# Side-chain changes in a minibinder against a Photobacterium globin

The binder covered a mostly helical face of a globin from Photobacterium. A hydrophobic patch of leucine, methionine and valine lay in the middle of this face, with lysines along one edge and other polar and charged side chains around the rim. The binder, a 67-residue miniprotein, laid two helices across it. All structures and outcomes here were computed, and none came from a binding measurement.

Target sequence: MDTQEVFNNSYQRCLRDPQFFYTFYDIFWQKDDKFRQMFANTDMSKQIKMLKLSIVMLMLSTTSKESRELFNNYAERHGPGGLNVAPLDFDIWLDSLLETVAQTDPLYNDNIDTAWRHCFANGLAMMKAACDAKTAHRPLYEI

Starting binder sequence: MEDDEDDEDDEKELKIMKNVYKIILQLYKELSPDDDDDYKELYEIVVEAKEAFEKIVEKKEEKIKKR

Structure prediction before any mutation:
Amino acid sequence: MDTQEVFNNSYQRCLRDPQFFYTFYDIFWQKDDKFRQMFANTDMSKQIKMLKLSIVMLMLSTTSKESRELFNNYAERHGPGGLNVAPLDFDIWLDSLLETVAQTDPLYNDNIDTAWRHCFANGLAMMKAACDAKTAHRPLYEI
Amino acid sequence: MEDDEDDEDDEKELKIMKNVYKIILQLYKELSPDDDDDYKELYEIVVEAKEAFEKIVEKKEEKIKKR
Repeated sequence: MDTQEVFNNSYQRCLRDPQFFYTFYDIFWQKDDKFRQMFANTDMSKQIKMLKLSIVMLMLSTTSKESRELFNNYAERHGPGGLNVAPLDFDIWLDSLLETVAQTDPLYNDNIDTAWRHCFANGLAMMKAACDAKTAHRPLYEI
Repeated sequence: MEDDEDDEDDEKELKIMKNVYKIILQLYKELSPDDDDDYKELYEIVVEAKEAFEKIVEKKEEKIKKR
């Protein structure tokens, strides 16, 4: 099965659990208290929708050349780091997300872990590159 | 394999794009243009992504049909 299809199916299974995104933030915030403080003025409904947007945009950066251009246009409008994660914290963010998938997806295994990481690889690399080009501007990490 | 690769890649890519579009639509359906200012920017981003990706999918479908 194609890596993107493995990711899509896993994400769809995770979406069936209404606690999936709450579990992610619980895990992520426990990694470092600064993460909780970053979202202190945002309600959880907004936080979850922003996480969903981050997942969608990272996925688009890998799906095709054309969908990667959609990601680039998003980053251009909202700054070079227009995704919701600071580059220094990408590994922690991704590990927290995969810990959440492991707790949520009944079919979780190493192939699913690899599929998620593969689908986000280009987007995370592009965010690092865009952030380096605009380090004086640390734009919206929540959107 | 390499002689047929372009056609198979196009149809495989279209299937993947349609699955990705479904994921975008799921998020879009959770949003409203009448939400407060905090949600308005999020809605606008998702709508733009949805509409742009629709055009990408439609263009790919037309390319395949013309072959």

Each step altered the running best, initially the starting binder, and was compared with it. Every change was made in the binder.

## 1. Glu41 to Val

With Glu41 to Val adopted, the binder was predicted to bind more loosely. On helix 2, Glu41 had hydrogen-bonded to the target's His78 and rested against it. Valine, short and nonpolar, made no lasting contact, which may explain the decline. The change was dropped.

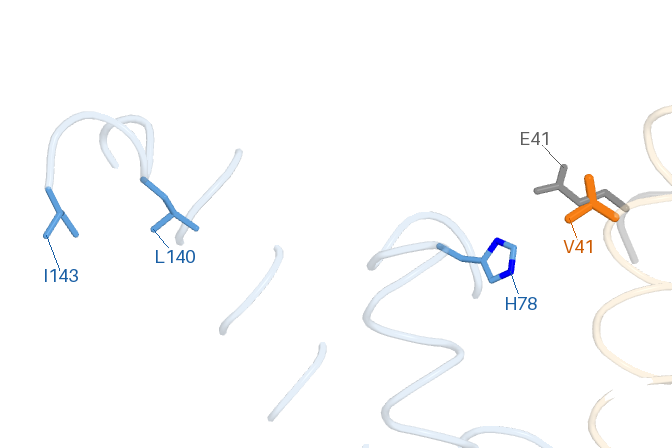
Glu41 to Val near the target's His78, Leu140 and Ile143, with the old side chain gray, the new one orange and target residues blue. In every panel, a dashed line is a polar contact in that particular model; the description keeps to bonds found in a majority of the models.

## 2. Val20 to Ala

Val20 to Ala appeared to impair predicted binding. From helix 1, valine had lain against the target's Met59 and Thr63, whereas alanine reached only Met59. The binder's Ile23 also lost the target's Asn8 and Met59, suggesting that the smaller side chain loosened the packing nearby. Valine stayed.

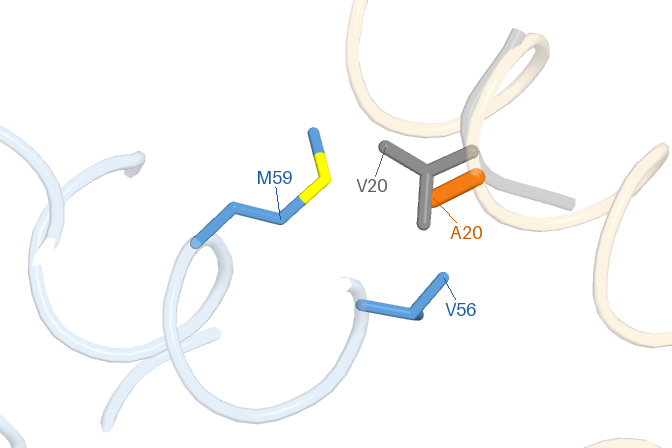
Val20 to Ala beside the target's Val56 and Met59, with the old binder laid onto the new pose.

## 3. Ile56 to Tyr

Ile56 to Tyr, compared with the running best, was predicted to reduce affinity. Isoleucine on helix 2 had touched the target's Glu66 and Leu70, and tyrosine kept only Glu66. The large ring probably fitted less well against the leucine, so the change was discarded.

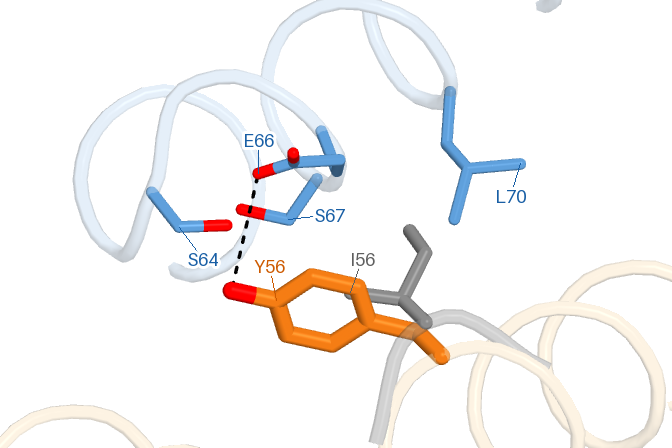
Ile56 to Tyr among the target's Ser64, Glu66, Ser67 and Leu70.

## 4. Asn19 to Gln, Val20 to Ser, Phe53 to Tyr

Predicted affinity for the variant with Asn19 to Gln, Val20 to Ser and Phe53 to Tyr stayed about the same. On helix 1, the longer Gln19 settled against the target's Asn8, while Ser20 hydrogen-bonded to Asn8 and kept Met59 but lost Thr63. On helix 2, Tyr53 retained the target's Leu60 and Ser67 but not Leu70. Gains and losses may have cancelled, and nothing was carried forward.

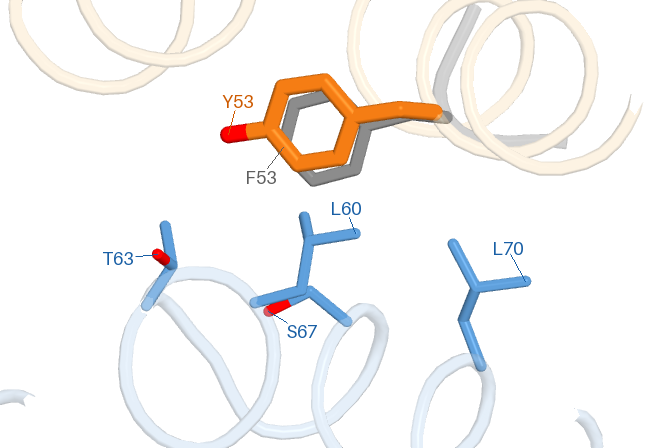
Phe53 to Tyr with the target's Leu60, Thr63, Ser67 and Leu70.

## 5. Lys15 to His

Within the binder, Lys15 to His left predicted affinity essentially unaltered. Lysine on helix 1 had formed a salt bridge with the target's Glu5, which the shorter, mostly neutral histidine only grazed. This peripheral charge pair seemed to contribute little. The running best kept lysine.

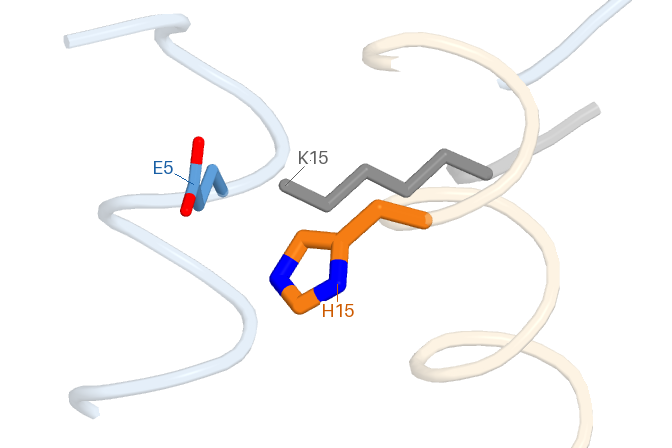
Lys15 to His next to the target's Glu5.

## 6. Glu41 to Lys, Leu42 to Asn, Glu48 to Met

With Glu41 to Lys, Leu42 to Asn and Glu48 to Met made on helix 2, the binder was expected to bind about equally well. Lys41 lost the target's His78, Asn42 kept Leu53 but lost Lys49, and Met48 traded a salt bridge with Arg77 for contact with Leu70. New packing elsewhere, including the binder's Leu27 against the target's Val56, may have compensated. The set was not kept.

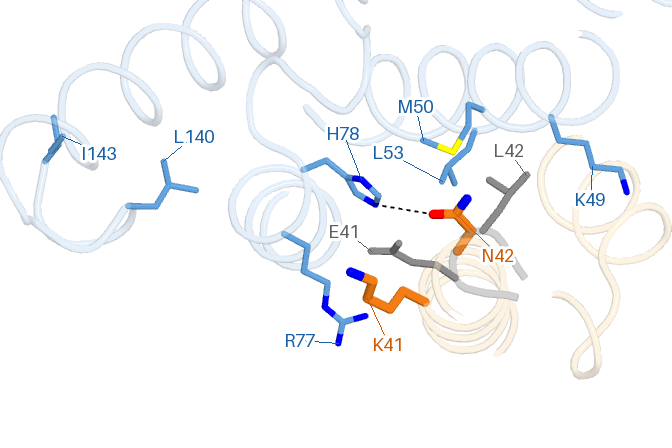
Leu42 to Asn and Glu41 to Lys, with target residues including Lys49, Leu53, Arg77 and His78.

## 7. Gln26 to Asp, Glu30 to Leu, Glu48 to Gln

Once Gln26 to Asp, Glu30 to Leu and Glu48 to Gln were adopted, the modelled binder bound far more loosely. Gln26 had hydrogen-bonded to the target's Gln12, while Glu30 and Glu48 had formed salt bridges with its Lys52 and Arg77. The variant could not be placed reliably, so its contacts were unknown. Removing both acidic partners was a plausible cause, but no single change could be blamed. All were rejected.

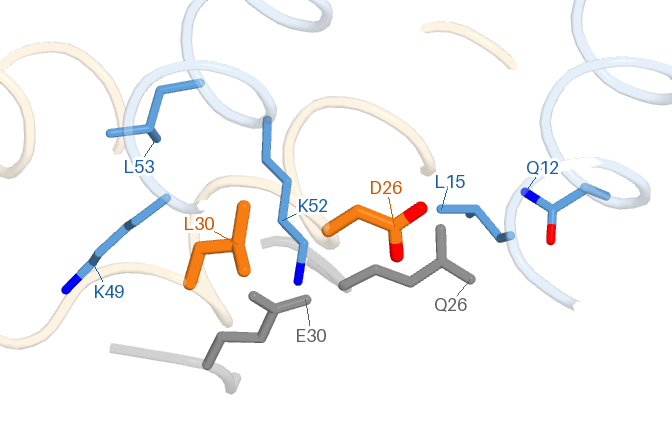
Glu30 to Leu and Gln26 to Asp, with the target's Gln12, Leu15, Lys49, Lys52 and Leu53.

## 8. Ile23 to Val, Glu41 to Thr, Phe53 to Val

Ile23 to Val, Glu41 to Thr and Phe53 to Val together appeared to have little effect on predicted binding. Val23 kept the target's Tyr11 and Met59 and exchanged Asn8 for Val56. Thr41 lost His78, and Val53 only brushed Leu60 and Leu70. The binder's Val20 and Ile24 gained the target's Leu60 and Val56, respectively, perhaps offsetting those losses. The running best stood.

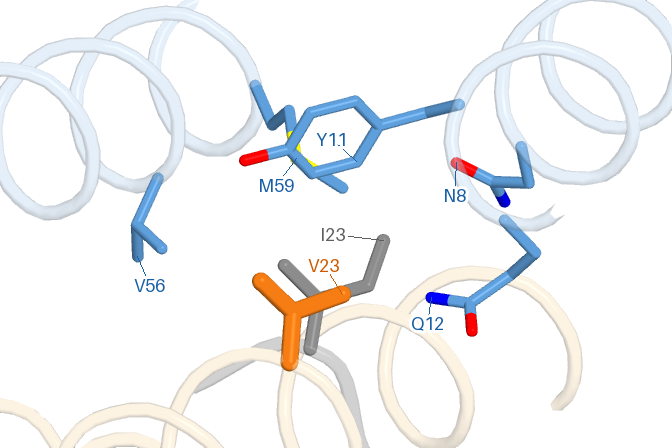
Ile23 to Val among the target's Asn8, Tyr11, Gln12, Val56 and Met59.

## 9. Ala49 to Ile

Ala49 to Ile, compared with the running best, was predicted to enhance affinity. Alanine on helix 2 had scarcely reached the target's Leu70. Isoleucine extended to its Met57, and the binder's Ile24 gained contact with the target's Val56. The larger nonpolar side chain probably filled spare room over the hydrophobic patch. This variant became the running best.

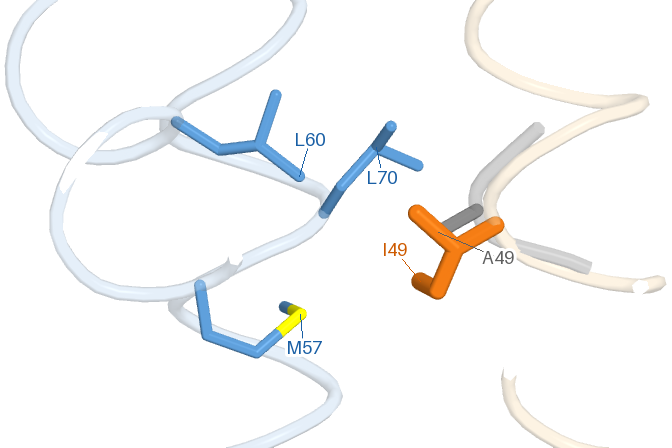
Ala49 to Ile beside the target's Met57, Leu60 and Leu70.

## 10. Leu27 to Asp

Predicted affinity for the Leu27 to Asp variant went down sharply. Leucine on helix 1 had nestled among the target's Lys49, Lys52 and Leu53, and aspartate touched only Lys52. Despite their positive tips, the lysines apparently offered their hydrocarbon stems here, forming a site with Leu53 that suited leucine's shape and nonpolar surface. Leucine was retained.

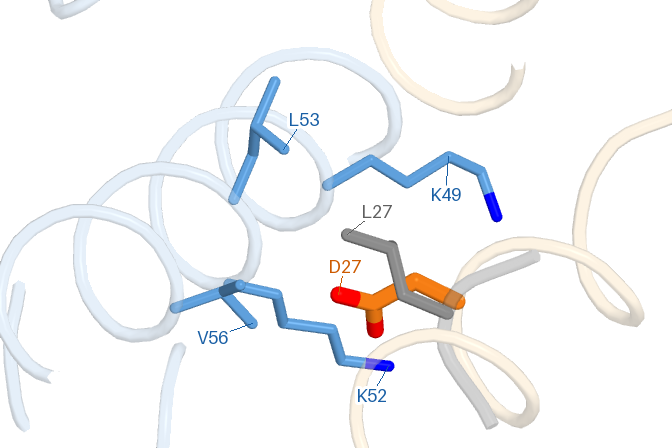
Leu27 to Asp with the target's Lys49, Lys52, Leu53 and Val56.

## 11. Lys12 to Leu, Leu27 to Pro, Glu30 to Gly

Within helix 1, Lys12 to Leu, Leu27 to Pro and Glu30 to Gly greatly decreased predicted affinity. No dependable binding position emerged. Lys12 had made no persistent contact, but Leu27 and Glu30 had both engaged the target's Lys52. Proline and glycine also tend to destabilize helices, so the backbone may have suffered too. The variant was discarded.

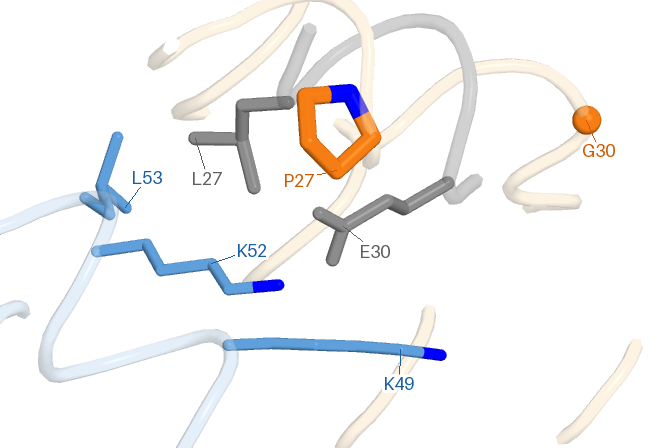
Leu27 to Pro and Glu30 to Gly, with the target's Lys49, Lys52 and Leu53.

## 12. Ala52 to Gln

With Ala52 to Gln made, the binder was expected to bind about equally well. Both side chains lay against the target's Leu70 from helix 2, and the amide found no hydrogen-bonding partner on the target. The position seemed to have room for a longer residue without rewarding it, and alanine stayed.

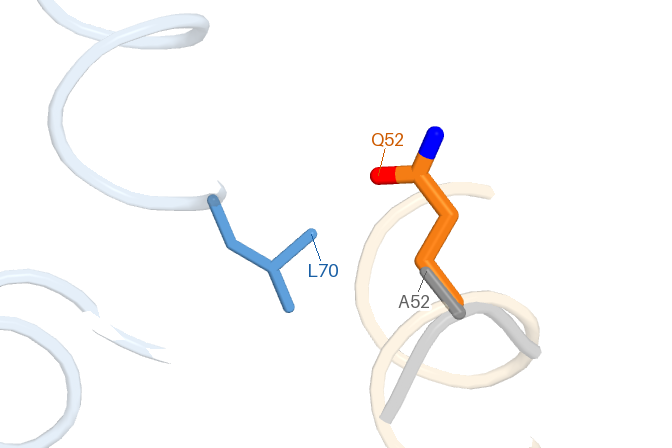
Ala52 to Gln next to the target's Leu70.

## 13. Asp38 to Asn

Once Asp38 to Asn was adopted, the binder was predicted to bind much as before. In the running best, this helix 2 aspartate had only skimmed the target's Lys46. Asparagine lay against that lysine and hydrogen-bonded to it through both backbone and side chain. Such bonds may gain little when water competes for them, and the change was not kept.

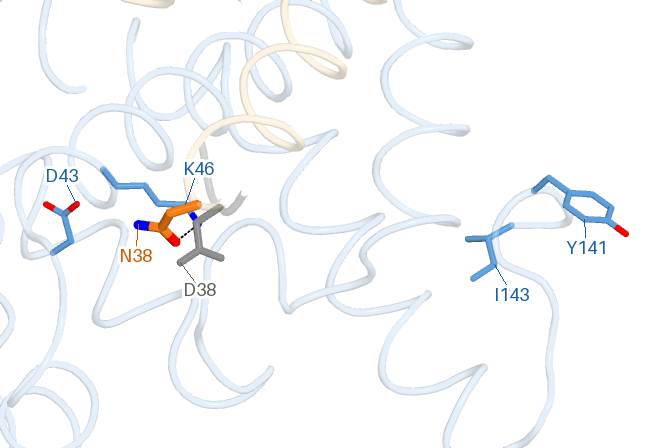
Asp38 to Asn near the target's Asp43, Lys46, Tyr141 and Ile143.

## 14. Ile16 to Arg, Leu42 to Phe, Ile49 to Met

Ile16 to Arg, Leu42 to Phe and Ile49 to Met appeared to impair predicted binding severely. Arg16 kept the target's Gln4 and added a salt bridge with Asp2. Phe42 held Met50 and Leu53 but lost Lys49, while Met49 left Met57 for Val56 and Leu60. Disturbed central packing may have outweighed the new charge pair, though the changes were not tested separately. None was kept.

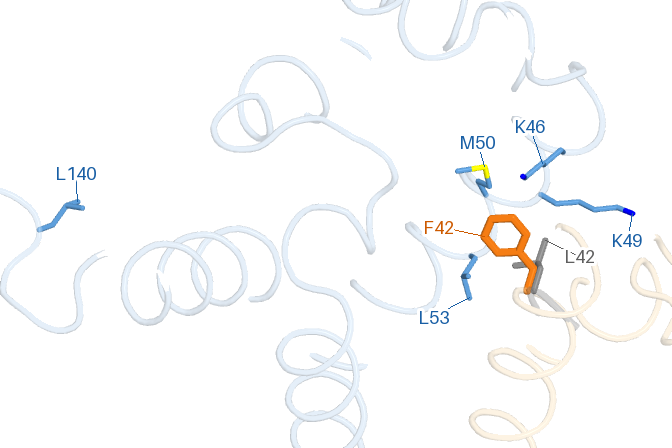
Leu42 to Phe among the target's Lys46, Lys49, Met50, Leu53 and Leu140.

## 15. Ile23 to Pro, Leu31 to Ser, Ile45 to Thr

Ile23 to Pro, Leu31 to Ser and Ile45 to Thr, compared with the running best, were predicted to reduce affinity. Pro23 still touched the target's Tyr11 and Met59, and Thr45 kept Leu53 while adding Tyr74. Ser31, in the binder's loop, lost the target's Lys49. The contacts alone explained little, and proline may have strained helix 1. The set was dropped.

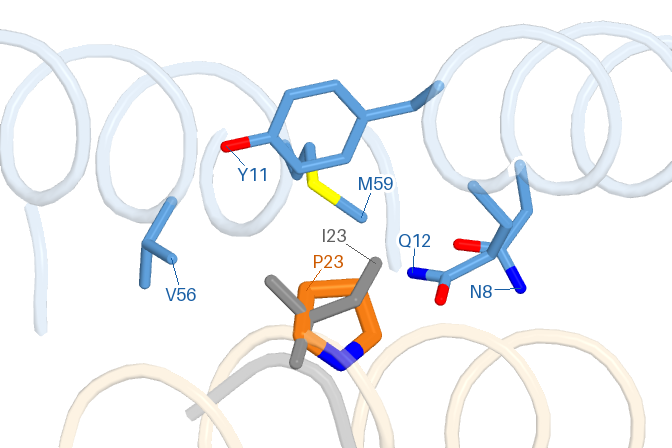
Ile23 to Pro with the target's Asn8, Tyr11, Gln12, Val56 and Met59.

## 16. Asp38 to Glu

Predicted affinity for the Asp38 to Glu variant stayed about level. Glutamate leaned on the target's Lys46 and hydrogen-bonded to it through the binder's backbone, but also brought its negative charge near the target's Asp43. As with asparagine, closer contact with Lys46 seemed to count for little. Aspartate remained.

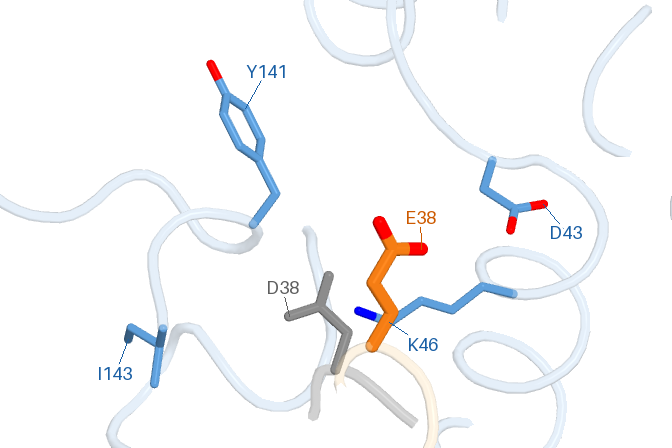
Asp38 to Glu near the target's Asp43, Lys46, Tyr141 and Ile143.

## 17. Met17 to Leu, Ile23 to Val, Ile45 to Thr

Within the binder, Met17 to Leu, Ile23 to Val and Ile45 to Thr together increased predicted affinity. On helix 1, Leu17 largely gave up methionine's contact with the target's Thr63, and Val23 kept Tyr11 and Met59. On helix 2, Thr45 moved from Leu53 to Tyr74. The binder's Val20 regained the target's Thr63, and its Ile56 gained Ser67. The helices may have seated better, but no change could be credited alone. All three entered the running best.

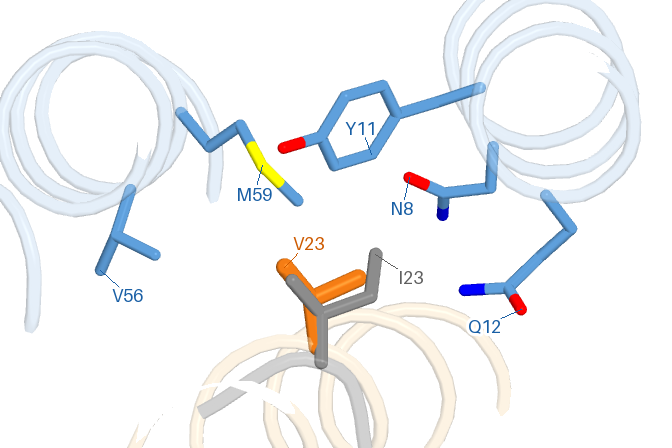
Ile23 to Val beside the target's Asn8, Tyr11, Gln12, Val56 and Met59.

## 18. Leu27 to Ile, Leu42 to Phe, Phe53 to Tyr

With Leu27 to Ile, Leu42 to Phe and Phe53 to Tyr made, the binder was expected to bind far worse. Ile27 kept the target's Lys52 but exchanged Lys49 and Leu53 for Val56. Phe42 kept leucine's partners, and Tyr53 lost Ser67. Hydrogen bonds to the target's Gln12, Lys46 and Asp43 also disappeared. Since Tyr53 had been tolerated in step 4, the altered shapes at 27 and 42 were the likelier causes. The set was rejected.

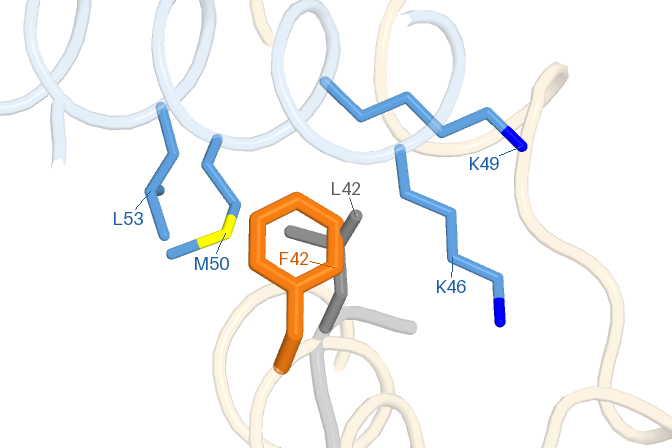
Leu42 to Phe with the target's Lys46, Lys49, Met50 and Leu53.

## 19. Ile24 to Thr, Tyr39 to Glu, Glu48 to Asp

Once Ile24 to Thr, Tyr39 to Glu and Glu48 to Asp were adopted, the modelled binder bound much more loosely. Thr24, like isoleucine, only grazed the target's Val56, and Asp48 preserved the salt bridge with Arg77. Tyr39 on helix 2 had hydrogen-bonded to the target's Asp43 and the backbone of Lys46, while resting against that lysine. Glu39 replaced all this with packing and a salt bridge at Lys49. Losing tyrosine was the likeliest cause, though it was not isolated. The running best stood.

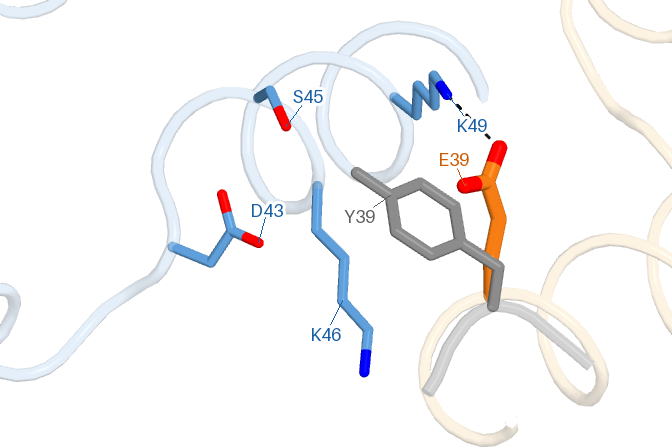
Tyr39 to Glu near the target's Asp43, Ser45, Lys46 and Lys49.

## The resulting design and the target's preferences

The best design overall came from step 17 and carried Met17 to Leu, Ile23 to Val, Ile45 to Thr and Ala49 to Ile. It was predicted to bind far better than the starting binder, and its interface was modelled with confidence.

Final binder sequence: MEDDEDDEDDEKELKILKNVYKVILQLYKELSPDDDDDYKELYETVVEIKEAFEKIVEKKEEKIKKR

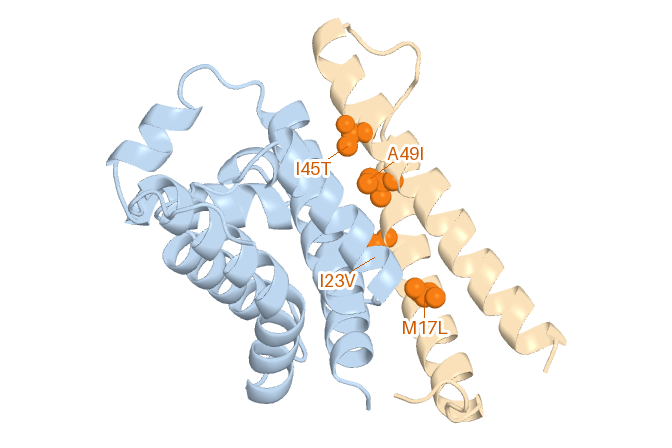
The whole final complex, with the target pale blue, the binder pale orange and side chains that differ from the start as orange spheres.

The predictions favored well-fitted aliphatic side chains over the target's hydrophobic patch. The clearest cases were the binder's Leu27 among the target's Lys49, Lys52 and Leu53, and its Ile49 against Met57. Single changes also supported Val20 over alanine beside the target's Met59, and Ile56 over tyrosine beside its Leu70. Valine at binder position 23 and threonine at 45 were favored only in combination with Leu17.

At the rim, the predictions favored keeping the binder's Tyr39 against the target's Asp43 and Lys46, and its Glu30 paired with Lys52, although that evidence came from combined changes. The binder's Glu41 did better than valine, but its bond to the target's His78 was dispensable in some combinations. Binder positions 15, 38 and 52 tolerated the substitutions tried.

The predictions argued against replacing Leu27, especially with a charged residue, and less directly against phenylalanine at binder position 42 and proline within helix 1. New hydrogen bonds or salt bridges at the rim brought no evident gain, and appeared unable to make up for disturbed packing.